The target is a pyrin domain-containing protein from Percomorphaceae.

Target sequence: MKKEDLFNTLEDLKEDEFELFKWYLQQQDILEGYQSIKVSKLENAERQDTVDVMVKTYHLHGALKVTKKVLEKINRNDLVQSLPDTSSGPEVDASGVEDTKGIVQ

Starting minibinder sequence: QKLSKAQKKYAALKKRQDKLQKKFVKSLKKVKKEAKAHKKKKHHKHASKKAQKAAKALYKRKLYNLKKNFKKDIQKIEKLIKKAEKKIKKAKQQ

In silico complex, binder last:
């Protein structure tokens, strides 16, 4: 999981959708437990700038979760599916040898 | 089917959310376009300094009001969406 995955996802947003995405990042009470990003940090920010600020604010894993949450709110669930799985880090696989950490077969 | 009715309501709310979001962004573009057009029309330096300050203040007030009104409306719809999501989850678990 890399910052480039977030950037590529934001590149697939139309300009209107990207402006809306940035607006949601500024709304603490809508983000439910995530710190809002100040308006001054997102004003005139392009997609790379926005990714950089999100990663600085939430770290990479948190930035991924926030991105998925906002994409759902703007009705871009198709882009949520293209992002790396956010459950892979903390999830414990109880089904035995089907552990796919790396290439284990 | 009760699950189908709940899913129809959810879809209608998501449609309303989408419409509000598109109207908001369209209004944002209009406000920004008006501010750019006003700035380009100012050629006289002395008269334009006071007028530039007033135009900038008007732009900021329009932007603030637009964002405030959208937030109120979108939060109301999001609450309804969460209620519909809970109803759908309940129907699937039963």
């Amino acid at each position: 999981m890399k910052k480039e995955d977030l950037f590529n996802t934001l590149e697939d947003l139309k300009e209107d959708e990207f402006e809306l995405f940035k607006w949601y990042l500024q709304q603490q009470d809508i983000l439910e437990g995530y710190q809002s990003i100040k308006v001054s940090k997102l004003e005139n920010a392009e997609r790379q700038d926005t990714v950089d600020v999100m990663v600085k604010t939430y770290h990479l894993h948190g930035a991924l979760k926030v991105t998925k949450k906002v994409l759902e709110k703007i009705n871009r669930n198709d882009l949520v599916q293209s992002l790396p799985d956010t459950s892979s880090g903390p999830e414990v696989d109880a089904s035995g040898v089907e552990d796919t950490k790396g290439i284990v077969q | 089917q009760k699950l189908s009715k709940a899913q129809k309501k959810y879809a209608a709310l998501k449609k309303r959310q989408d419409k509000l979001q598109k109207k908001f962004v369209k209004s944002l573009k209009k406000v920004k376009k008006e501010a750019k057009a006003h700035k380009k029309k100012k050629h006289h330096k002395h008269a334009s300094k006071k007028a530039q300050k007033a135009a900038k203040a008007l732009y900021k007030r329009k932007l603030y009001n637009l964002k405030k009104n959208f937030k109120k409306d979108i939060q109301k719809i999001e609450k309804l969406i969460k209620k519909a999501e809970k109803k759908i989850k309940k129907a699937k678990q039963q």

All structures and effects on binding described here are computed predictions, not laboratory measurements.

Step 1. Do the binder mutations D18N, F24L and E78N hurt predicted binding? Asp18 grazes target Asn75, Phe24 rests against target Leu20 and Trp23, and Glu78 bonds with target Tyr24 and Lys73.

Prediction: Yes, binding suffers badly, and no reliable complex emerges. Shrinking an aromatic side chain and removing a salt bridge could both contribute.

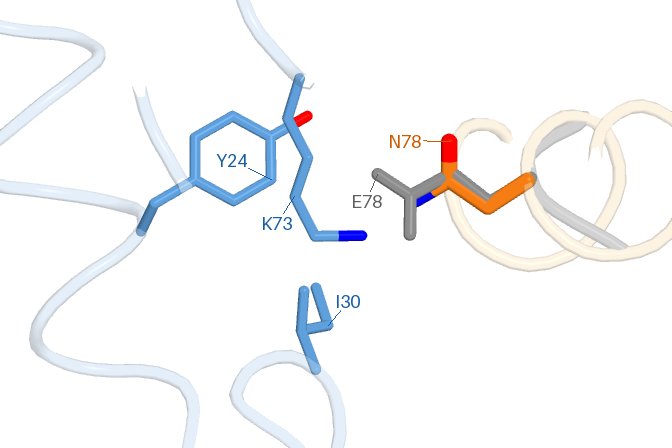
E78N on the earlier design's pose near target Tyr24, Ile30 and Lys73, with the old side chain gray, the new orange and target residues blue. Dashes in these pictures mark polar contacts in a single prediction; the text goes by what most predictions agree on, which may be fewer bonds.

Step 2. Which way do Q17I, K32S and K71P shift modelled affinity? Gln17 brushes target Lys73 and Asn75, Lys32 pairs with target Glu19, and Lys71 engages target Trp23, Gln27 and Asp29.

Prediction: Sharply downward, with no dependable placement of the binder. Two salt-bridging lysines are gone, and proline probably disrupts the binder's third helix.

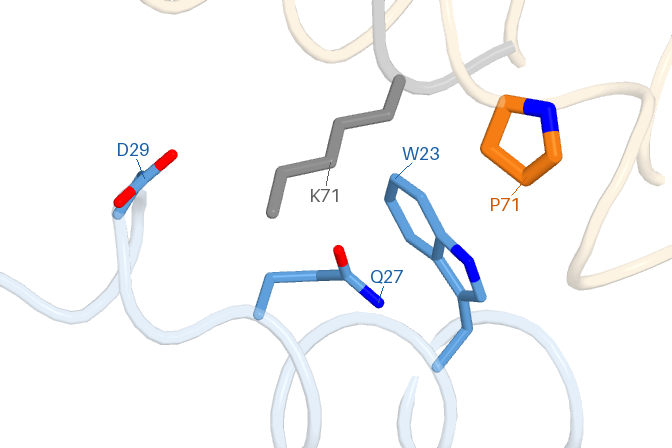
K71P beside target Trp23, Gln27 and Asp29.

Step 3. Would adopting D18N, Q21M and E78K improve the design? Asp18 skims target Asn75, and Glu78 bonds with target Tyr24 and Lys73. Gln21 lies against target Leu20 and hydrogen-bonds to Tyr24 and the Lys73 backbone.

Prediction: No, a large setback, leaving no credible pose. Methionine cannot replace glutamine's hydrogen bonds, and the new lysine may repel target Lys73.

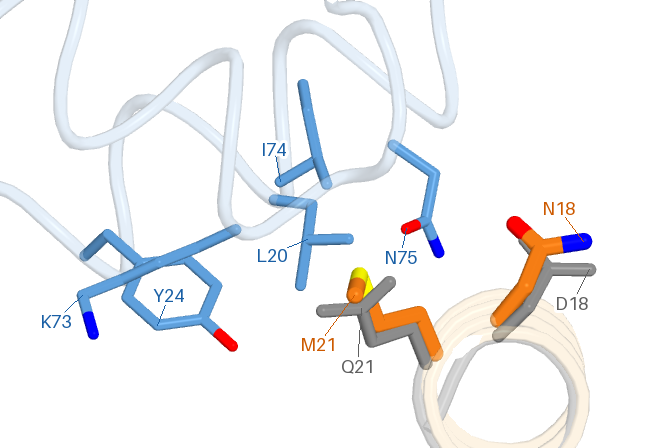
Q21M and D18N on the earlier pose, near target Leu20, Tyr24, Lys73 and Asn75.

Step 4. Do F70W, I74W and Q75R reduce computed affinity? Binder Phe70 and Ile74 both touch target Trp23, Phe70 also meets target Leu20, and Gln75 hydrogen-bonds to target Asp29.

Prediction: Yes, greatly, and the binder has no clear docking position. Two tryptophans a helical turn apart may crowd target Trp23.

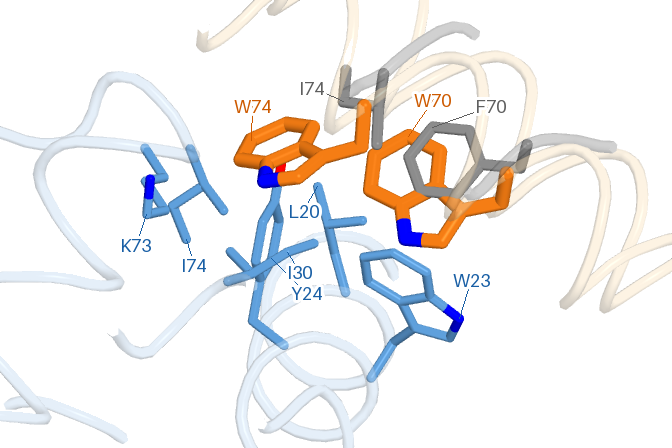
F70W and I74W on the earlier pose, near target Leu20, Trp23 and Tyr24.

Step 5. Is there a cost to predicted binding from D18S, A37K and Q75K? Asp18 grazes target Asn75, binder Ala37 has no lasting contact, and Gln75 hydrogen-bonds to target Asp29.

Prediction: No, the change is essentially neutral, so the starting design stays. Lys75 forms a salt bridge with target Asp29 and touches Ile30, while the other two positions gain nothing. The added contacts bring no evident net benefit.

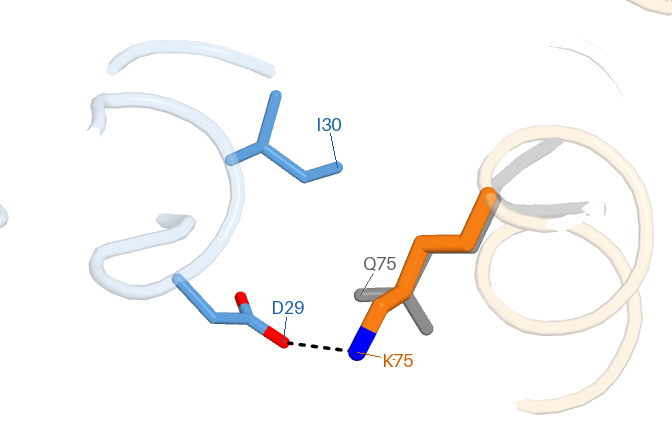
Q75K beside target Asp29 and Ile30.

Step 6. In which direction do F70D, Q75S and K82Q move expected affinity? Phe70 covers target Leu20 and Trp23, Gln75 bonds with target Asp29, and Lys82 pairs with target Glu32.

Prediction: Steeply downward. None of the replacements keeps a steady contact. Aspartate likely suits the hydrophobic patch poorly, serine may be too short, and glutamine lacks the charge for a salt bridge.

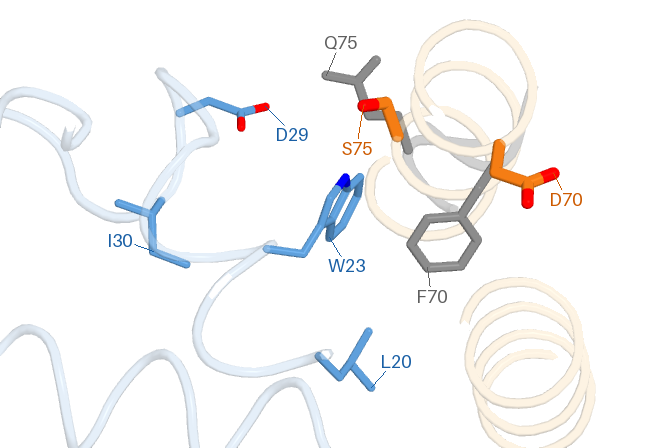
F70D and Q75S with target Leu20, Trp23 and Asp29.

Step 7. Would a variant with K32R, F70L and K71A beat the best design so far? Lys32 pairs with target Glu19, Phe70 covers target Leu20 and Trp23, and Lys71 engages target Trp23, Gln27 and Asp29.

Prediction: No, a setback. Arg32 only brushes target Glu15 and Glu19, while Leu70 and Ala71 keep just target Trp23. New packing elsewhere apparently cannot offset the lost contacts, which include two salt bridges.

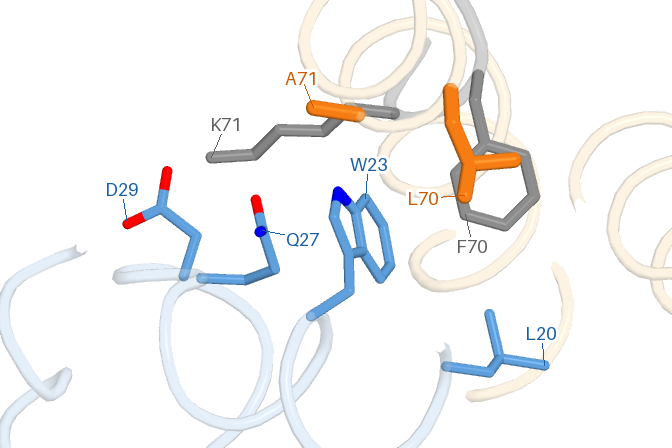
K71A and F70L with target Leu20, Trp23, Gln27 and Asp29.

Step 8. Do Q17R, D18N and K67S lower modelled affinity? Gln17 lightly touches target Lys73 and Asn75, Asp18 grazes the same asparagine, and Lys67 leans on target Trp23.

Prediction: No, they raise it, and all three are carried forward. Arg17 makes a salt bridge with target Glu72, packs against Lys73, and hydrogen-bonds to both their backbones and to target Asn75. Ser67 hydrogen-bonds to target Trp23, while binder Asn18 remains marginal. Arginine's reach and multiple donors plausibly outweigh the hydrogen bonds lost by binder Lys14 and Glu78, though no mutation is tested alone.

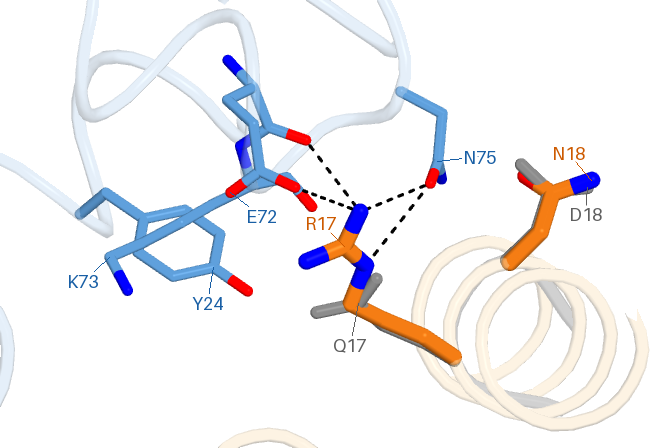
Q17R and D18N with target Glu72, Lys73 and Asn75.

Step 9. Does predicted binding suffer with Q21W, K71T and I74M? Gln21 contacts target Leu20, Tyr24, Lys73 and Asn75, and Lys71 engages target Trp23, Gln27 and Asp29. Binder Ile74 skims target Tyr24 and Ile30.

Prediction: Yes, severely. Trp21 keeps only target Leu20, while Thr71 and Met74 settle against target Trp23. The pose shifts and Arg17 loses target Glu72, suggesting that the changes unsettle the wider polar network.

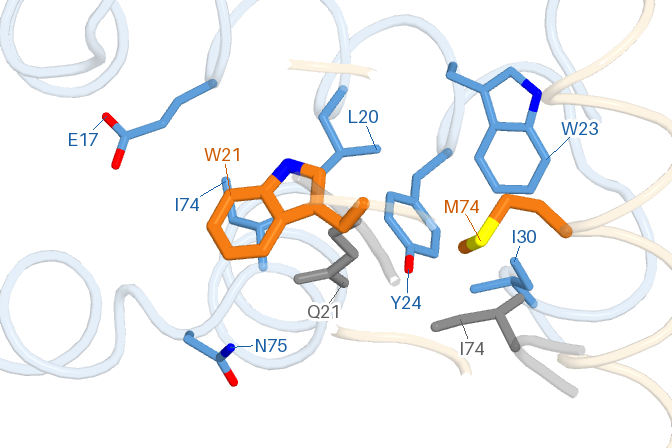
Q21W and I74M with target Leu20, Trp23 and Tyr24.

Step 10. Where do Q21D, V25W and F70Y send computed affinity? All three original residues touch target Leu20. Gln21 adds its hydrogen bonds, Val25 meets target Asp16, and Phe70 meets target Trp23.

Prediction: Far downward, with no trustworthy pose. Aspartate lacks glutamine's reach and donor group, and the larger rings may not fit around target Leu20.

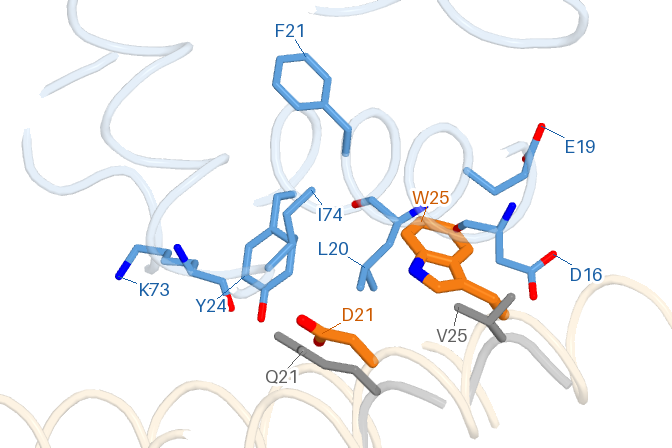
Q21D and V25W on the earlier pose, near target Asp16, Leu20 and Tyr24.

Step 11. Would switching to Q21E, F24E and K29R be an improvement? Gln21 hydrogen-bonds to target Tyr24, Lys73 and Asn75, Phe24 covers target Leu20 and Trp23, and Lys29 pairs with target Asp16.

Prediction: No, a major setback, and no convincing complex forms. Burying two negative charges beside target Leu20 is probably costly.

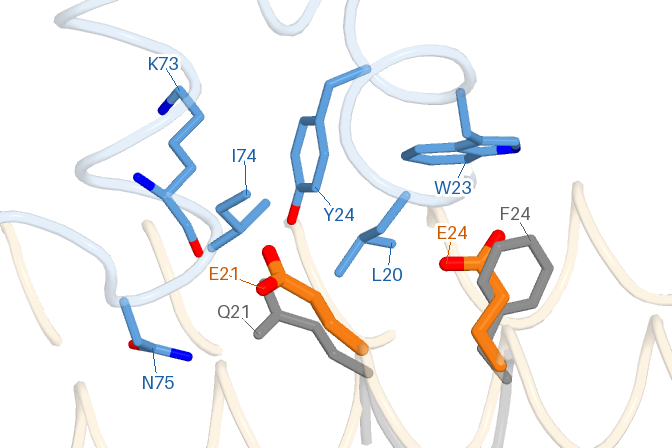
Q21E and F24E on the earlier pose, near target Leu20, Trp23 and Tyr24.

Step 12. Do F70E, K71R and E85R weaken expected affinity? Phe70 covers target Leu20 and Trp23, Lys71 engages target Trp23, Gln27 and Asp29, and Glu85 sits near the like-charged target Glu72.

Prediction: Yes, they weaken it. Binder Glu70 and Arg85 make no stable contact, and Arg71 touches target Trp23 and Gln27 without the salt bridge. The pose shifts, costing binder Arg17 some hydrogen bonds. These losses seem to outweigh any relief of repulsion.

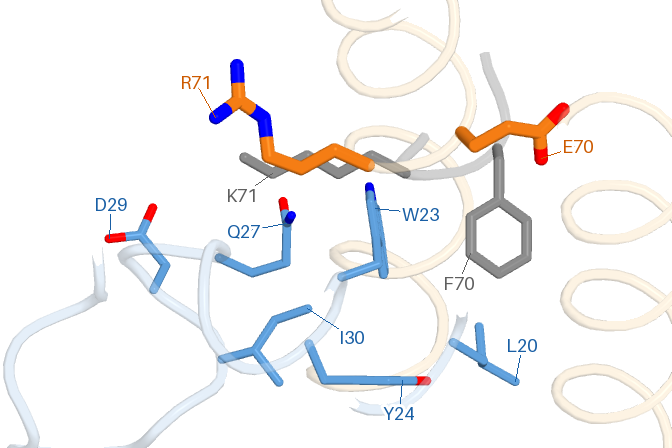
K71R and F70E with target Leu20, Trp23, Gln27 and Asp29.

Step 13. Do N18L, K29E and F70L harm modelled binding? Asn18 grazes target Asn75, Lys29 pairs with target Asp16, and Phe70 covers target Leu20 and Trp23.

Prediction: No, they are essentially neutral and are not kept. Leu18 still grazes target Asn75, Glu29 loses target Asp16, and Leu70 retains target Trp23. The lost salt bridge may be dispensable, although a new one between binder Lys60 and target Glu43 could be compensating.

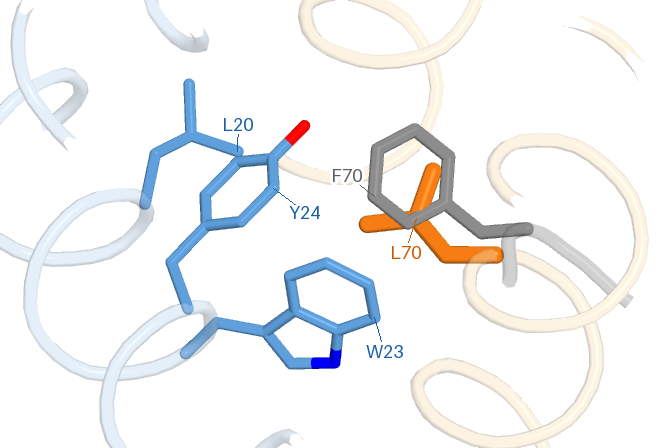
F70L beside target Leu20, Trp23 and Tyr24.

Step 14. Which way does predicted affinity move with F70R, Q75N and E78W? Phe70 rests on target Leu20 and Trp23, Gln75 bonds with target Asp29, and Glu78 pairs with target Lys73.

Prediction: Strongly downward, and the binder cannot be placed reliably. Putting charge on the hydrophobic patch while removing a salt bridge is a likely cause.

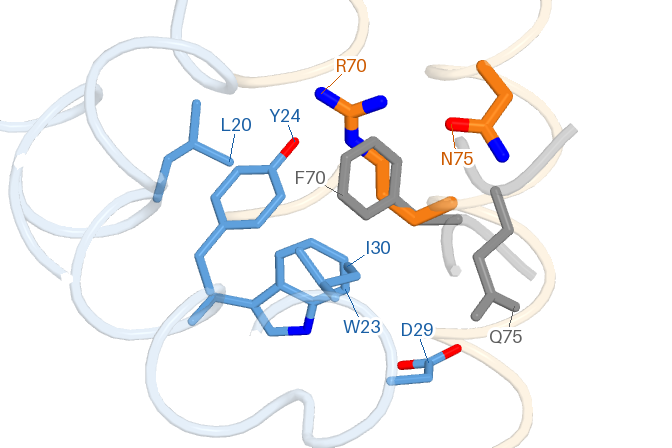
F70R and Q75N with target Leu20, Trp23 and Asp29.

Step 15. Would Q21I, I74W and K82H improve on the best design so far? Gln21 contacts target Leu20, Tyr24, Lys73 and Asn75, binder Ile74 skims target Tyr24 and Ile30, and Lys82 pairs with target Glu32.

Prediction: No, a large setback. Trp74 packs against target Tyr24 and Ile30, but Ile21 keeps only target Leu20 and binder His82 has no partner. The pose shifts and Arg17 loses target Glu72. Extra packing appears a poor substitute for these polar bonds.

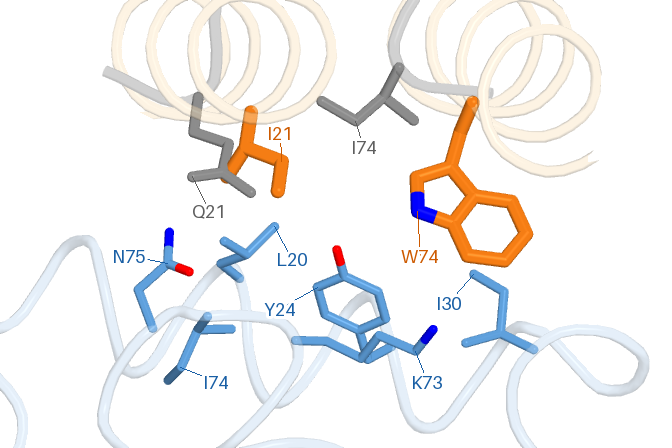
Q21I and I74W with target Leu20, Tyr24 and Ile30.

Step 16. Do K29L, A35R and Q75K reduce computed affinity? Lys29 pairs with target Asp16, binder Ala35 has no lasting contact, and Gln75 hydrogen-bonds to target Asp29.

Prediction: No, they raise it, and all three are kept. Leu29 lies against target Asp16 and Glu19, Lys75 forms a salt bridge with target Asp29, and binder Arg35 stays unengaged. Asn18 now hydrogen-bonds to target Asn75, and Ser67 adds packing with target Trp23. Q75K also appears in the neutral step 5, so leucine's packing may matter, but its share is not isolated.

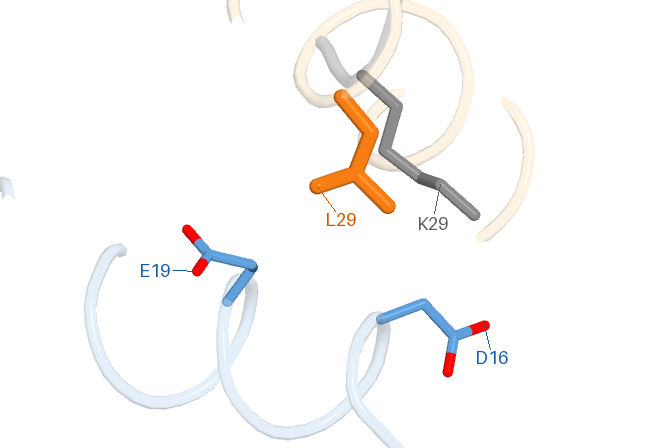
K29L beside target Asp16 and Glu19.

The best design overall carries Q17R, D18N, K29L, A35R, K67S and Q75K. It is predicted to be far better than the start, with a confidently modelled interface.

Final sequence: QKLSKAQKKYAALKKRRNKLQKKFVKSLLKVKKERKAHKKKKHHKHASKKAQKAAKALYKRKLYNLSKNFKKDIKKIEKLIKKAEKKIKKAKQQ

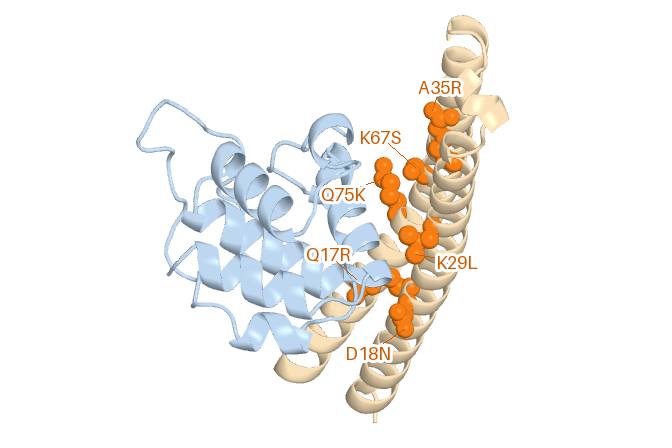
The final complex, with the target pale blue, the binder pale orange and side chains that differ from the start as orange spheres.

The predictions favor a hydrophobic center ringed by polar contacts, though each position's role is inferred from grouped mutations. Binder Phe24, Val25 and Phe70 cover the patch formed by target Leu20 and Trp23. Leucine can be tolerated at position 70, whereas every variant with a charge at 24 or 70 fares worse.

Around that center, the favored binder has Arg17, Asn18 and Gln21 hydrogen-bonding to the target's Glu72 to Asn75 stretch, Ser67 beside target Trp23, and leucine at 29. Binder lysines meet target acids: 32 with Glu19, 71 and 75 with Asp29, and 82 with Glu32. Binder Glu78 complements target Lys73. The predictions argue against replacing binder Gln21, Lys71 or Glu78, crowding the interface with tryptophan, or putting proline in a contact helix.